# Substitutions in an antibody Fv directed at a Nif11 domain-containing protein

The target is a Nif11 domain-containing protein from Chlorobiaceae.

Target sequence: MSQDSAKLFLAQMKQDKELSDKIHNAATKEDRWTIIRQEGFDFTREELDHATVTELNHFERWNWEAKLLADWL

Starting Fv, with heavy and light chains each numbered sequentially: VH: EVQLVQSGAEVKKPGESLKISCKGSGYTSTNFSDGWVRQMPGKGLEWMGIIDSGNSNTRYSPSFQGQVTISADKSITTAYLQWSSLKASDTAMYYCARETEVGDLWNFALWGQGTLVTVSS VL: DIVMTQTPLSSPVTLGQPASISCRSSQSLLLFNIVTLLSWLQQRPGQPPRLLIYEVSNRFSGVPDRFSGSGAGTDFTLKISRVEAEDVGVYYCMQDWQQPPTFGGGTKVEIK

Backbone model:
Amino acid sequence: MSQDSAKLFLAQMKQDKELSDKIHNAATKEDRWTIIRQEGFDFTREELDHATVTELNHFERWNWEAKLLADWL
Amino acid sequence: EVQLVQSGAEVKKPGESLKISCKGSGYTSTNFSDGWVRQMPGKGLEWMGIIDSGNSNTRYSPSFQGQVTISADKSITTAYLQWSSLKASDTAMYYCARETEVGDLWNFALWGQGTLVTVSS
Amino acid sequence: DIVMTQTPLSSPVTLGQPASISCRSSQSLLLFNIVTLLSWLQQRPGQPPRLLIYEVSNRFSGVPDRFSGSGAGTDFTLKISRVEAEDVGVYYCMQDWQQPPTFGGGTKVEIK
């Protein structure tokens, strides 16, 4: 499936302030997924979880861990 | 070969300021995650805090919050640990550690040689 | 903070005999049902710490296969199958689940 899409999404979130702001400022989980799909990414929550472990250093992963454990996506 | 090289040993008096450094060699990337670890004489290891060089965000262990400043200059792959006013109780060995990719994951695999800081009247 | 508790505090061992070190965390170190963020470090006398084992059981590069790690959830073990003189030092478990990490209190391995 799109394990690669999850990796590309994380890479773009690190470099693209406009995308990052758009997703962080969204009001609901559903809105955030809608933005992700509209930007052309296609991955499951499980694929994102895996990518946060493999693609991010510990500090970068920290920024995502609290959000994902609180079901932000 | 990637290595972390720390600045040399320091002998200071209480109340003096100090900034010690941890420089990566062999790096081509400007983004790194670096942490500092204290080892008081005869004691174990204590994480003090960590920094993301890409955005300068820091996180400190509770007992070190407000006691030291961690910073980084990613253009020279260097992290710093800084005191505005040293106390005798700051006498310790200070290690830096830096995350690297190990297998498919990130781990603190790089350790500096240590910087001995002695604070005495 | 996640509290890491190591036993024993000291492990005197005869050369060539096994050593076993236990570490317990105050909460599970499993993240996303994918990875358990528990490492083991070695600190030889007068030297900086070095990574031995990452994610419970994976040996870091250059670490001899006499070192092995095991465990799950909150209970972890480091074993040295046949202790050599160069294995003298202090061993620490470390959790990397919460930021900053935290260490166990350390276990001194020494030759008796």
């Amino acid at each position: 499936m799109s394990q690669d899409s999850a990796k590309l999404f994380l890479a773009q979130m690190k470099q693209d302030k406009e995308l990052s702001d758009k997703i962080h400022n969204a009001a609901t989980k559903e809105d955030r997924w809608t933005i992700i799909r509209q930007e052309g990414f296609d991955f499951t929550r499980e694929e994102l979880d895996h990518a946060t472990v493999t693609e991010l250093n510990h500090f970068e992963r920290w920024n995502w861990e609290a959000k994902l454990l609180a079901d932000w996506l | 070969e990637v290595q972390l090289v720390q600045s040399g040993a320091e002998v200071k008096k209480p109340g003096e300021s100090l900034k010690i450094s941890c420089k990566g060699s062999g790096y081509t990337s400007t983004n790194f995650s670096d942490g500092w670890v204290r080892q008081m004489p005869g004691k174990g290891l204590e994480w003090m805090g960590i920094i993301d060089s890409g955005n300068s965000n820091t996180r400190y262990s509770p007992s070190f919050q407000g006691q030291v400043t961690i910073s980084a200059d990613k253009s020279i792959t260097t992290a710093y640990l800084q005191w505005s006013s040293l106390k005798a109780s700051d006498t310790a060995m200070y290690y830096c550690a830096r995350e690297t990719e190990v297998g498919d994951l990130w781990n603190f695999a790089l350790w500096g040689q240590g910087t001995l800081v002695t604070v005495s009247s | 903070d996640i509290v890491m508790t190591q036993t024993p505090l000291s492990s005197p061992v005869t050369l060539g005999q096994p050593a076993s070190i236990s570490c317990r965390s105050s909460q599970s170190l499993l993240l996303f049902n994918i990875v358990t963020l528990l490492s083991w470090l070695q600190q030889r006398p007068g030297q900086p710490p070095r990574l031995l084992i990452y994610e419970v059981s994976n040996r870091f590069s250059g670490v001899p296969d006499r070192f092995s790690g095991s465990g799950a959830g909150t209970d972890f073990t480091l074993k040295i199958s046949r202790v050599e003189a160069e294995d003298v030092g202090v061993y620490y478990c470390m959790q990397d689940w919460q930021q900053p990490p935290t260490f166990g209190g350390g276990t001194k391995v020494e030759i008796k």

All structures and outcomes here come from computation, not from measurement.

## 1. Light Phe32Ile

If the binder takes on light Phe32Ile, its engagement with the target is predicted to weaken. The original phenylalanine lies against target Asp49, Leu68 and Leu69. Isoleucine may be too short to span these helical residues, although the candidate cannot be placed reliably.

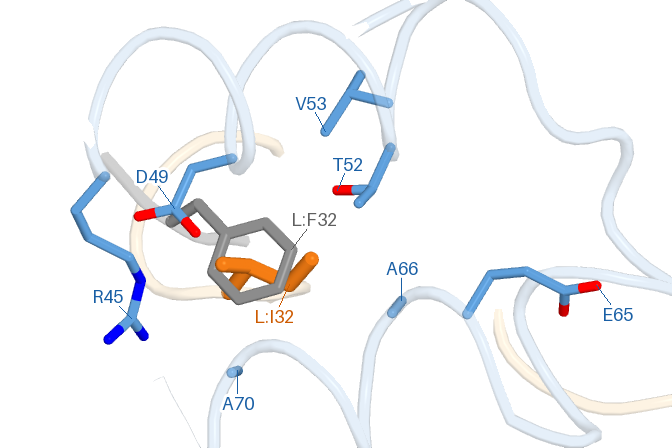
Light Phe32Ile, with the old side chain gray, the new one orange and target residues, including Asp49, Thr52 and Glu65, blue. Here and below, any dashes link polar atoms that lie close in one sampled model; only those that persist from model to model count as bonds in the text.

## 2. Light Phe32Tyr + light Val35Trp

The next candidate carries light Phe32Tyr + light Val35Trp and is modelled as a looser binder than the starting design. Light Val35 rests on target Val53, where tryptophan may be too bulky, while tyrosine adds a hydroxyl near the target leucines. No dependable complex emerges, and the effects cannot be separated.

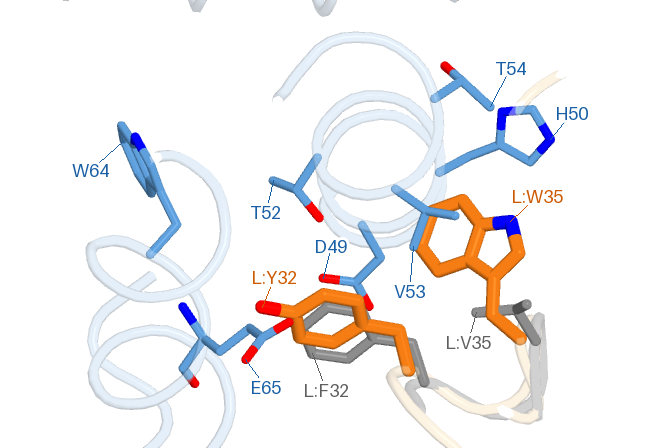
Light Phe32Tyr + light Val35Trp, superimposed on the earlier design's pose, near target Asp49, Val53 and Glu65.

## 3. Heavy Trp106Met

Our calculations indicate that heavy Trp106Met disfavors complex formation. This CDR-H3 tryptophan covers target loop residues Leu56 and Asn57. A flexible methionine probably replaces its broad ring poorly, though the resulting binding geometry is uncertain. The starting design is retained.

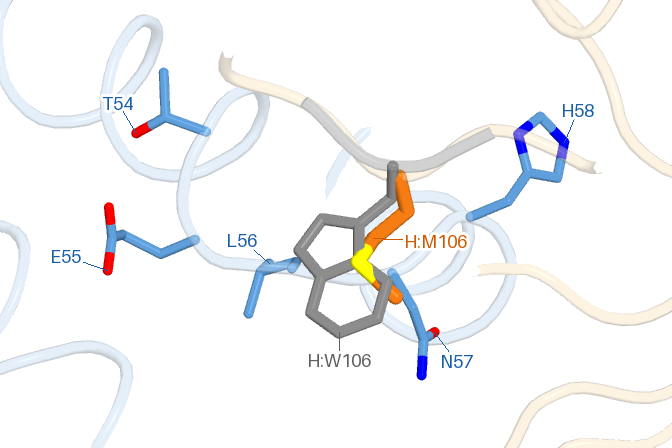
Heavy Trp106Met, superimposed on the earlier design's pose, beside target Leu56, Asn57 and His58.

## 4. Heavy Trp106Tyr + light Gln99Phe

Grafting heavy Trp106Tyr + light Gln99Phe onto the starting design improves its predicted grip, and both are carried forward. The tyrosine makes no persistent target contact. In CDR-L3, phenylalanine gives up glutamine's hydrogen bond and packing with target His58 but stays against target Trp62, plausibly a better partner for an aromatic ring.

Heavy Arg59 and heavy Phe108 also gain contacts with target Trp62, while some packing on target Val53, Glu65 and Leu68 is lost. This candidate alone cannot apportion the credit.

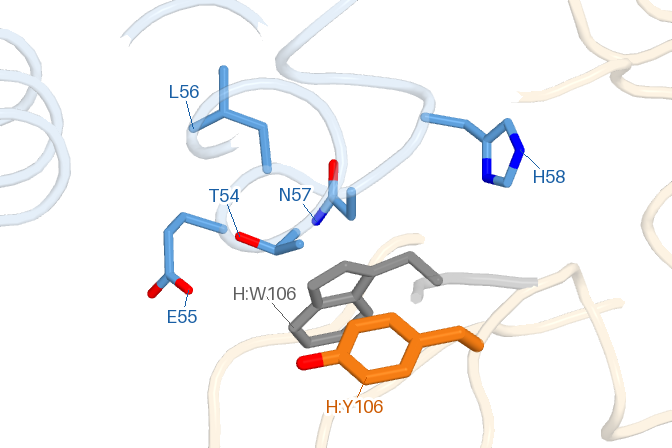
Heavy Trp106Tyr beside target Leu56, Asn57 and His58.

## 5. Heavy Tyr106Trp

Following heavy Tyr106Trp, computed affinity is higher, making this the best design so far. Unlike the tyrosine, the restored tryptophan packs against target Asn57, and its backbone hydrogen-bonds to target His58. The larger ring seems to fit this loop better. The design now differs from the start only by light Gln99Phe, which isolates that substitution as favorable.

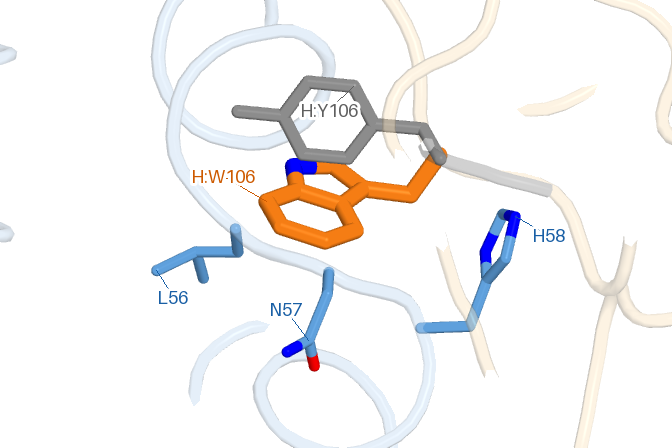
Heavy Tyr106Trp with target Leu56, Asn57 and His58.

## 6. Heavy Asp52Ile + light Val35Asp

On our reading of the models, heavy Asp52Ile + light Val35Asp is a large loss for binding. Heavy Asp52 touches target Phe59 and sits near the like charge of target Glu60. Isoleucine would remove that repulsion, but light Asp35 would put a charge against hydrophobic target Val53. With no trustworthy structure for the pair, either substitution could be responsible.

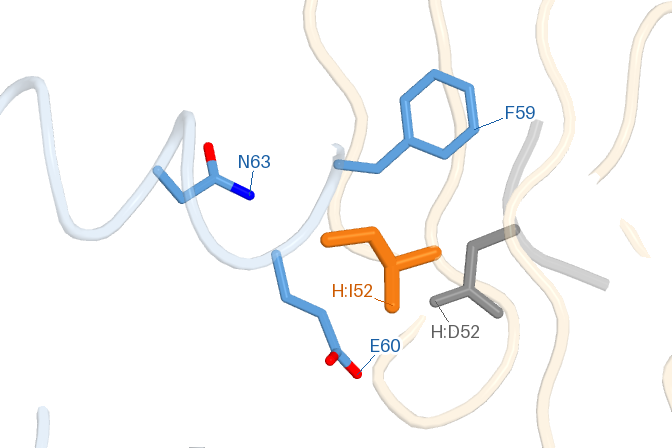
Heavy Asp52Ile near target Phe59, Glu60 and Asn63.

## 7. Heavy Ser33Val

With heavy Ser33Val, engagement of the target is expected to improve, and the substitution is kept. In CDR-H1, serine's hydrogen bond to target Asn57 gives way to valine packing, while heavy Asp52 takes over as hydrogen-bond partner. The gain may come from adding nonpolar contact while keeping the target amide satisfied. Nearby, heavy Glu99 gains a hydrogen bond to target His58, and heavy Trp106 loses its own.

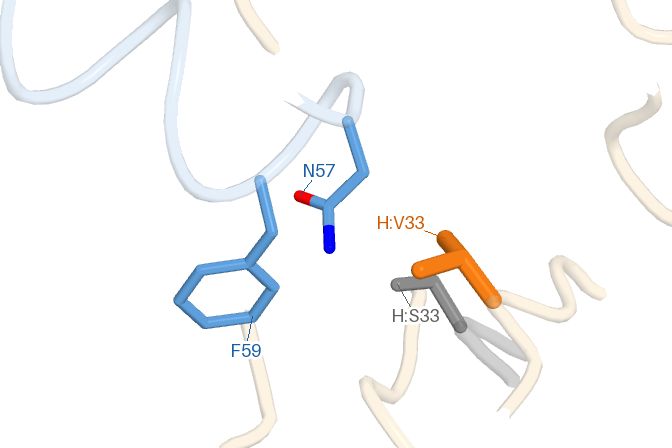
Heavy Ser33Val with target Asn57 and Phe59.

## 8. Light Leu37Asn

Here light Leu37Asn is evaluated, and it is predicted to bind more loosely than the best design so far. Leucine only grazes target Arg61, whereas asparagine hydrogen-bonds to it. However, the light Trp97 backbone loses its bond to that arginine, heavy Asp52 its bond to target Asn57, and heavy Leu105 its packing on target Val53. The new bond apparently does not repay these losses.

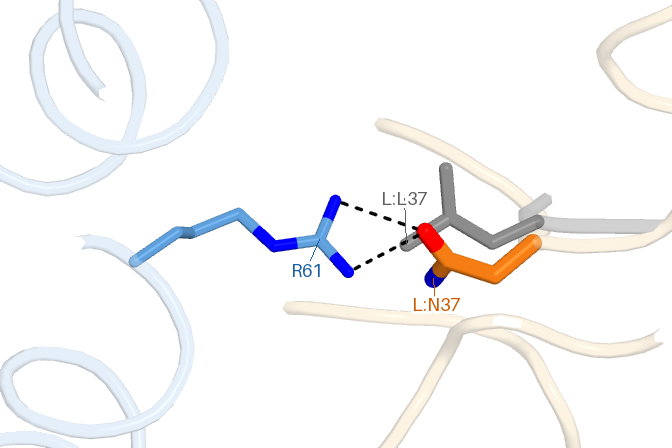
Light Leu37Asn beside target Arg61.

## 9. Light Phe32Leu

The calculations indicate that light Phe32Leu strongly disfavors complex formation. In the best design so far, this CDR-L1 phenylalanine reaches target Asp49, Thr52, Glu65, Leu68 and Leu69. Leucine keeps only target Asp49 and Thr52, and light Trp97 also leaves target Leu69. Hydrophobicity alone seems insufficient to bridge these helical segments.

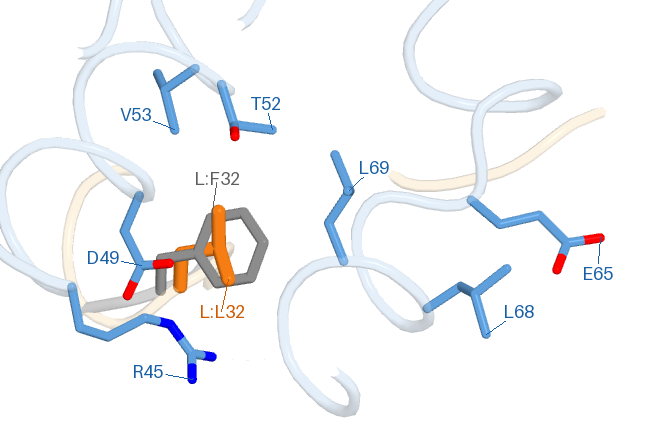
Light Phe32Leu among target Asp49, Thr52, Glu65, Leu68 and Leu69.

## 10. Heavy Asn107Thr + light Trp97Val

Introducing heavy Asn107Thr + light Trp97Val greatly loosens the modelled grip. Either residue at heavy 107 merely brushes target His58. Valine preserves the backbone hydrogen bonds from light 97 to target Arg61 and Trp62, but both this position and light Phe32 lose target Leu69. That lost packing is a plausible cause, although neither substitution is tested alone.

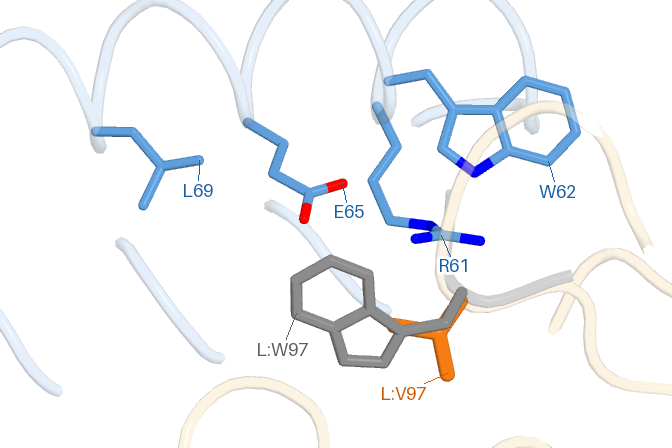
Light Trp97Val with target Arg61, Trp62, Glu65 and Leu69.

## 11. Heavy Asn57Gln

After heavy Asn57Gln, predicted affinity turns out much lower. Both amides lie against target Phe59 from CDR-H2, and the only other change is added packing between light Phe32 and target Val53. The contacts do not explain this result.

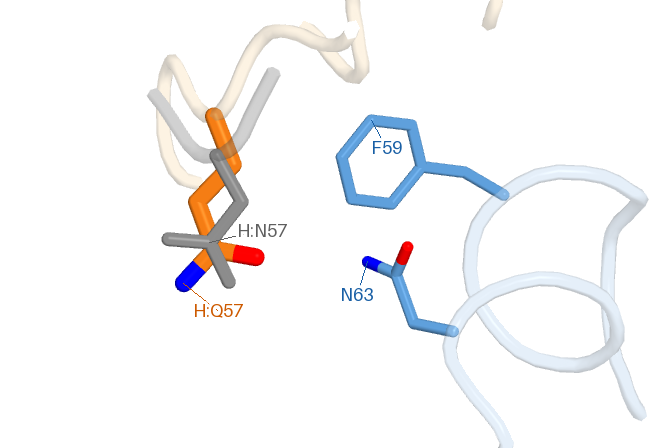
Heavy Asn57Gln near target Phe59 and Asn63.

## 12. Heavy Leu105Tyr + light Leu37Val

We read heavy Leu105Tyr + light Leu37Val as a substantial predicted loss for binding. Tyrosine retains leucine's contact with target Val53 and adds target Thr54, while the shorter valine withdraws from target Arg61. Light Phe32 again loses target Leu69, suggesting that the pair gains local contact at the expense of packing elsewhere.

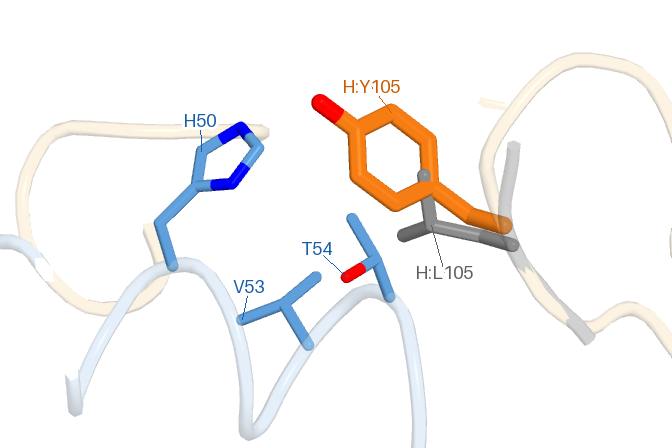
Heavy Leu105Tyr beside target His50, Val53 and Thr54.

## 13. Heavy Asn57Gly + heavy Trp106Tyr

If the binder adopts heavy Asn57Gly + heavy Trp106Tyr, its engagement is expected to suffer. Glycine, lacking a side chain, nearly abandons target Phe59. Tyrosine does reach target Leu56 and Asn57 this time, but it proves inferior to tryptophan in candidate 5, so both substitutions may contribute.

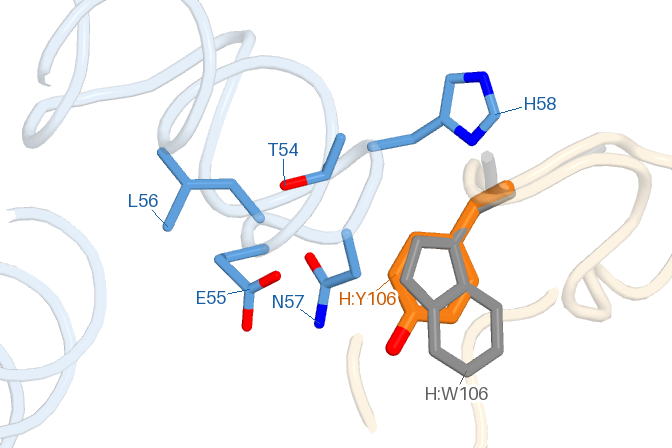
Heavy Trp106Tyr alongside target Leu56, Asn57 and His58.

## 14. Heavy Leu105Asn + light Trp97Tyr

The candidate with heavy Leu105Asn + light Trp97Tyr is computed to bind far more loosely than the best design so far. Asparagine stays on target Val53 and adds a hydrogen bond to target Arg61. Tyrosine loses tryptophan's packing on target Leu69 and its backbone bond to target Arg61, while light Phe32 parts from target Glu65 and Leu68. Poorer coverage of this helix probably outweighs the new bond.

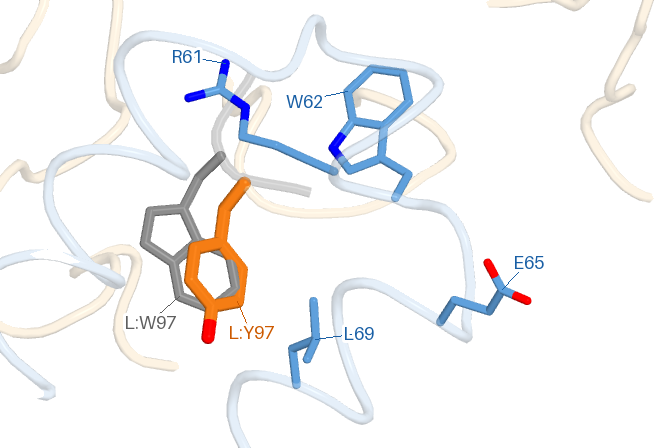
Light Trp97Tyr with target Arg61, Trp62, Glu65 and Leu69.

## 15. Light Phe32Tyr

In our calculations, light Phe32Tyr alone strongly disfavors the complex. The ring keeps target Asp49 and Thr52 and gains Val53, but loses target Glu65, Leu68 and Leu69. Light Trp97 also loses target Leu69. The added hydroxyl may be hard to accommodate beside the leucines, displacing the ring.

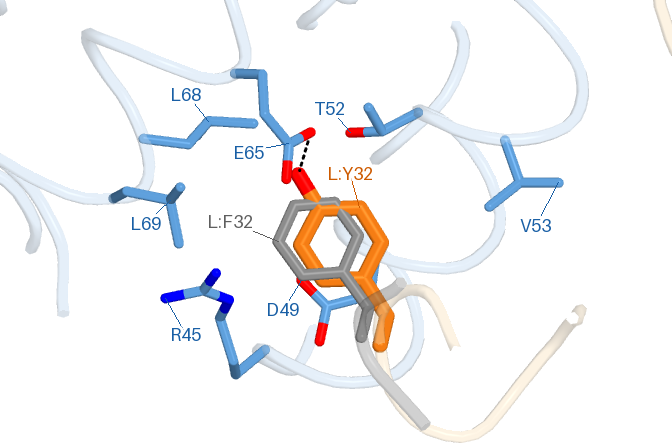
Light Phe32Tyr among target Asp49, Thr52, Val53, Leu68 and Leu69.

## 16. Light Gln98Val

Grafting light Gln98Val onto the best design so far loosens its predicted grip. Both residues only skim target Trp62 and Glu65, so the contacts offer no explanation.

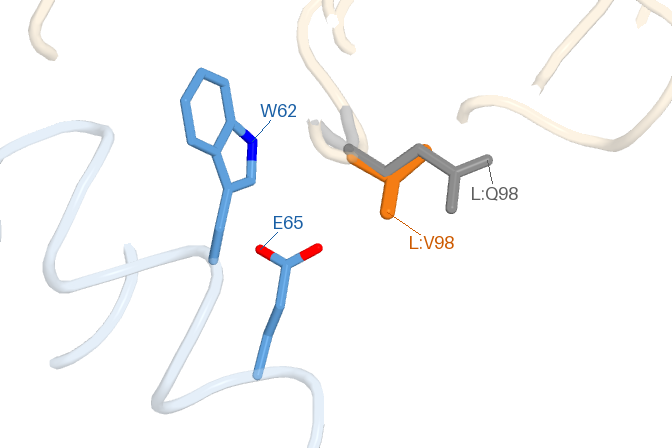
Light Gln98Val near target Trp62 and Glu65.

## The resulting design and the target's preferences

The best design overall is candidate 7, which carries heavy Ser33Val + light Gln99Phe. Its interface is modelled with confidence, and it is predicted to bind far better than the start.

Final sequence: VH: EVQLVQSGAEVKKPGESLKISCKGSGYTSTNFVDGWVRQMPGKGLEWMGIIDSGNSNTRYSPSFQGQVTISADKSITTAYLQWSSLKASDTAMYYCARETEVGDLWNFALWGQGTLVTVSS VL: DIVMTQTPLSSPVTLGQPASISCRSSQSLLLFNIVTLLSWLQQRPGQPPRLLIYEVSNRFSGVPDRFSGSGAGTDFTLKISRVEAEDVGVYYCMQDWQFPPTFGGGTKVEIK

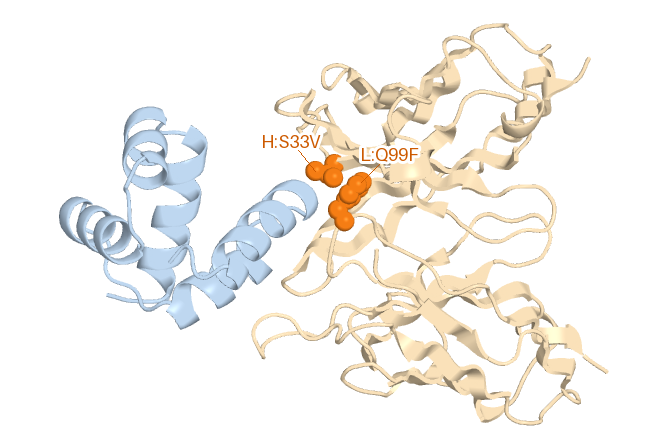
The final complex, with the target pale blue, the binder pale orange and the side chains that differ from the start as orange spheres.

Against the target helices, the predictions favor specific aromatic side chains: phenylalanine at light 99 for target Trp62, phenylalanine at light 32 to bridge target Asp49 and Leu69, and probably tryptophan at light 97. Around target Asn57 to Phe59, they favor valine at heavy 33, tryptophan at heavy 106 and asparagine at heavy 57, with heavy Asp52, heavy Glu99 and light Asp96 supplying hydrogen bonds. They also support keeping light Leu37 and light Gln98 and, on evidence from paired substitutions only, the aliphatic light Val35 and heavy Leu105 against target Val53.

The predictions argue against isoleucine, leucine or tyrosine at light 32, against lengthening heavy Asn57, and against adding a hydrogen bond to target Arg61 at the cost of existing contacts. Packing on target Leu69 appears especially worth preserving, since every candidate seen to lose it has much weaker predicted binding.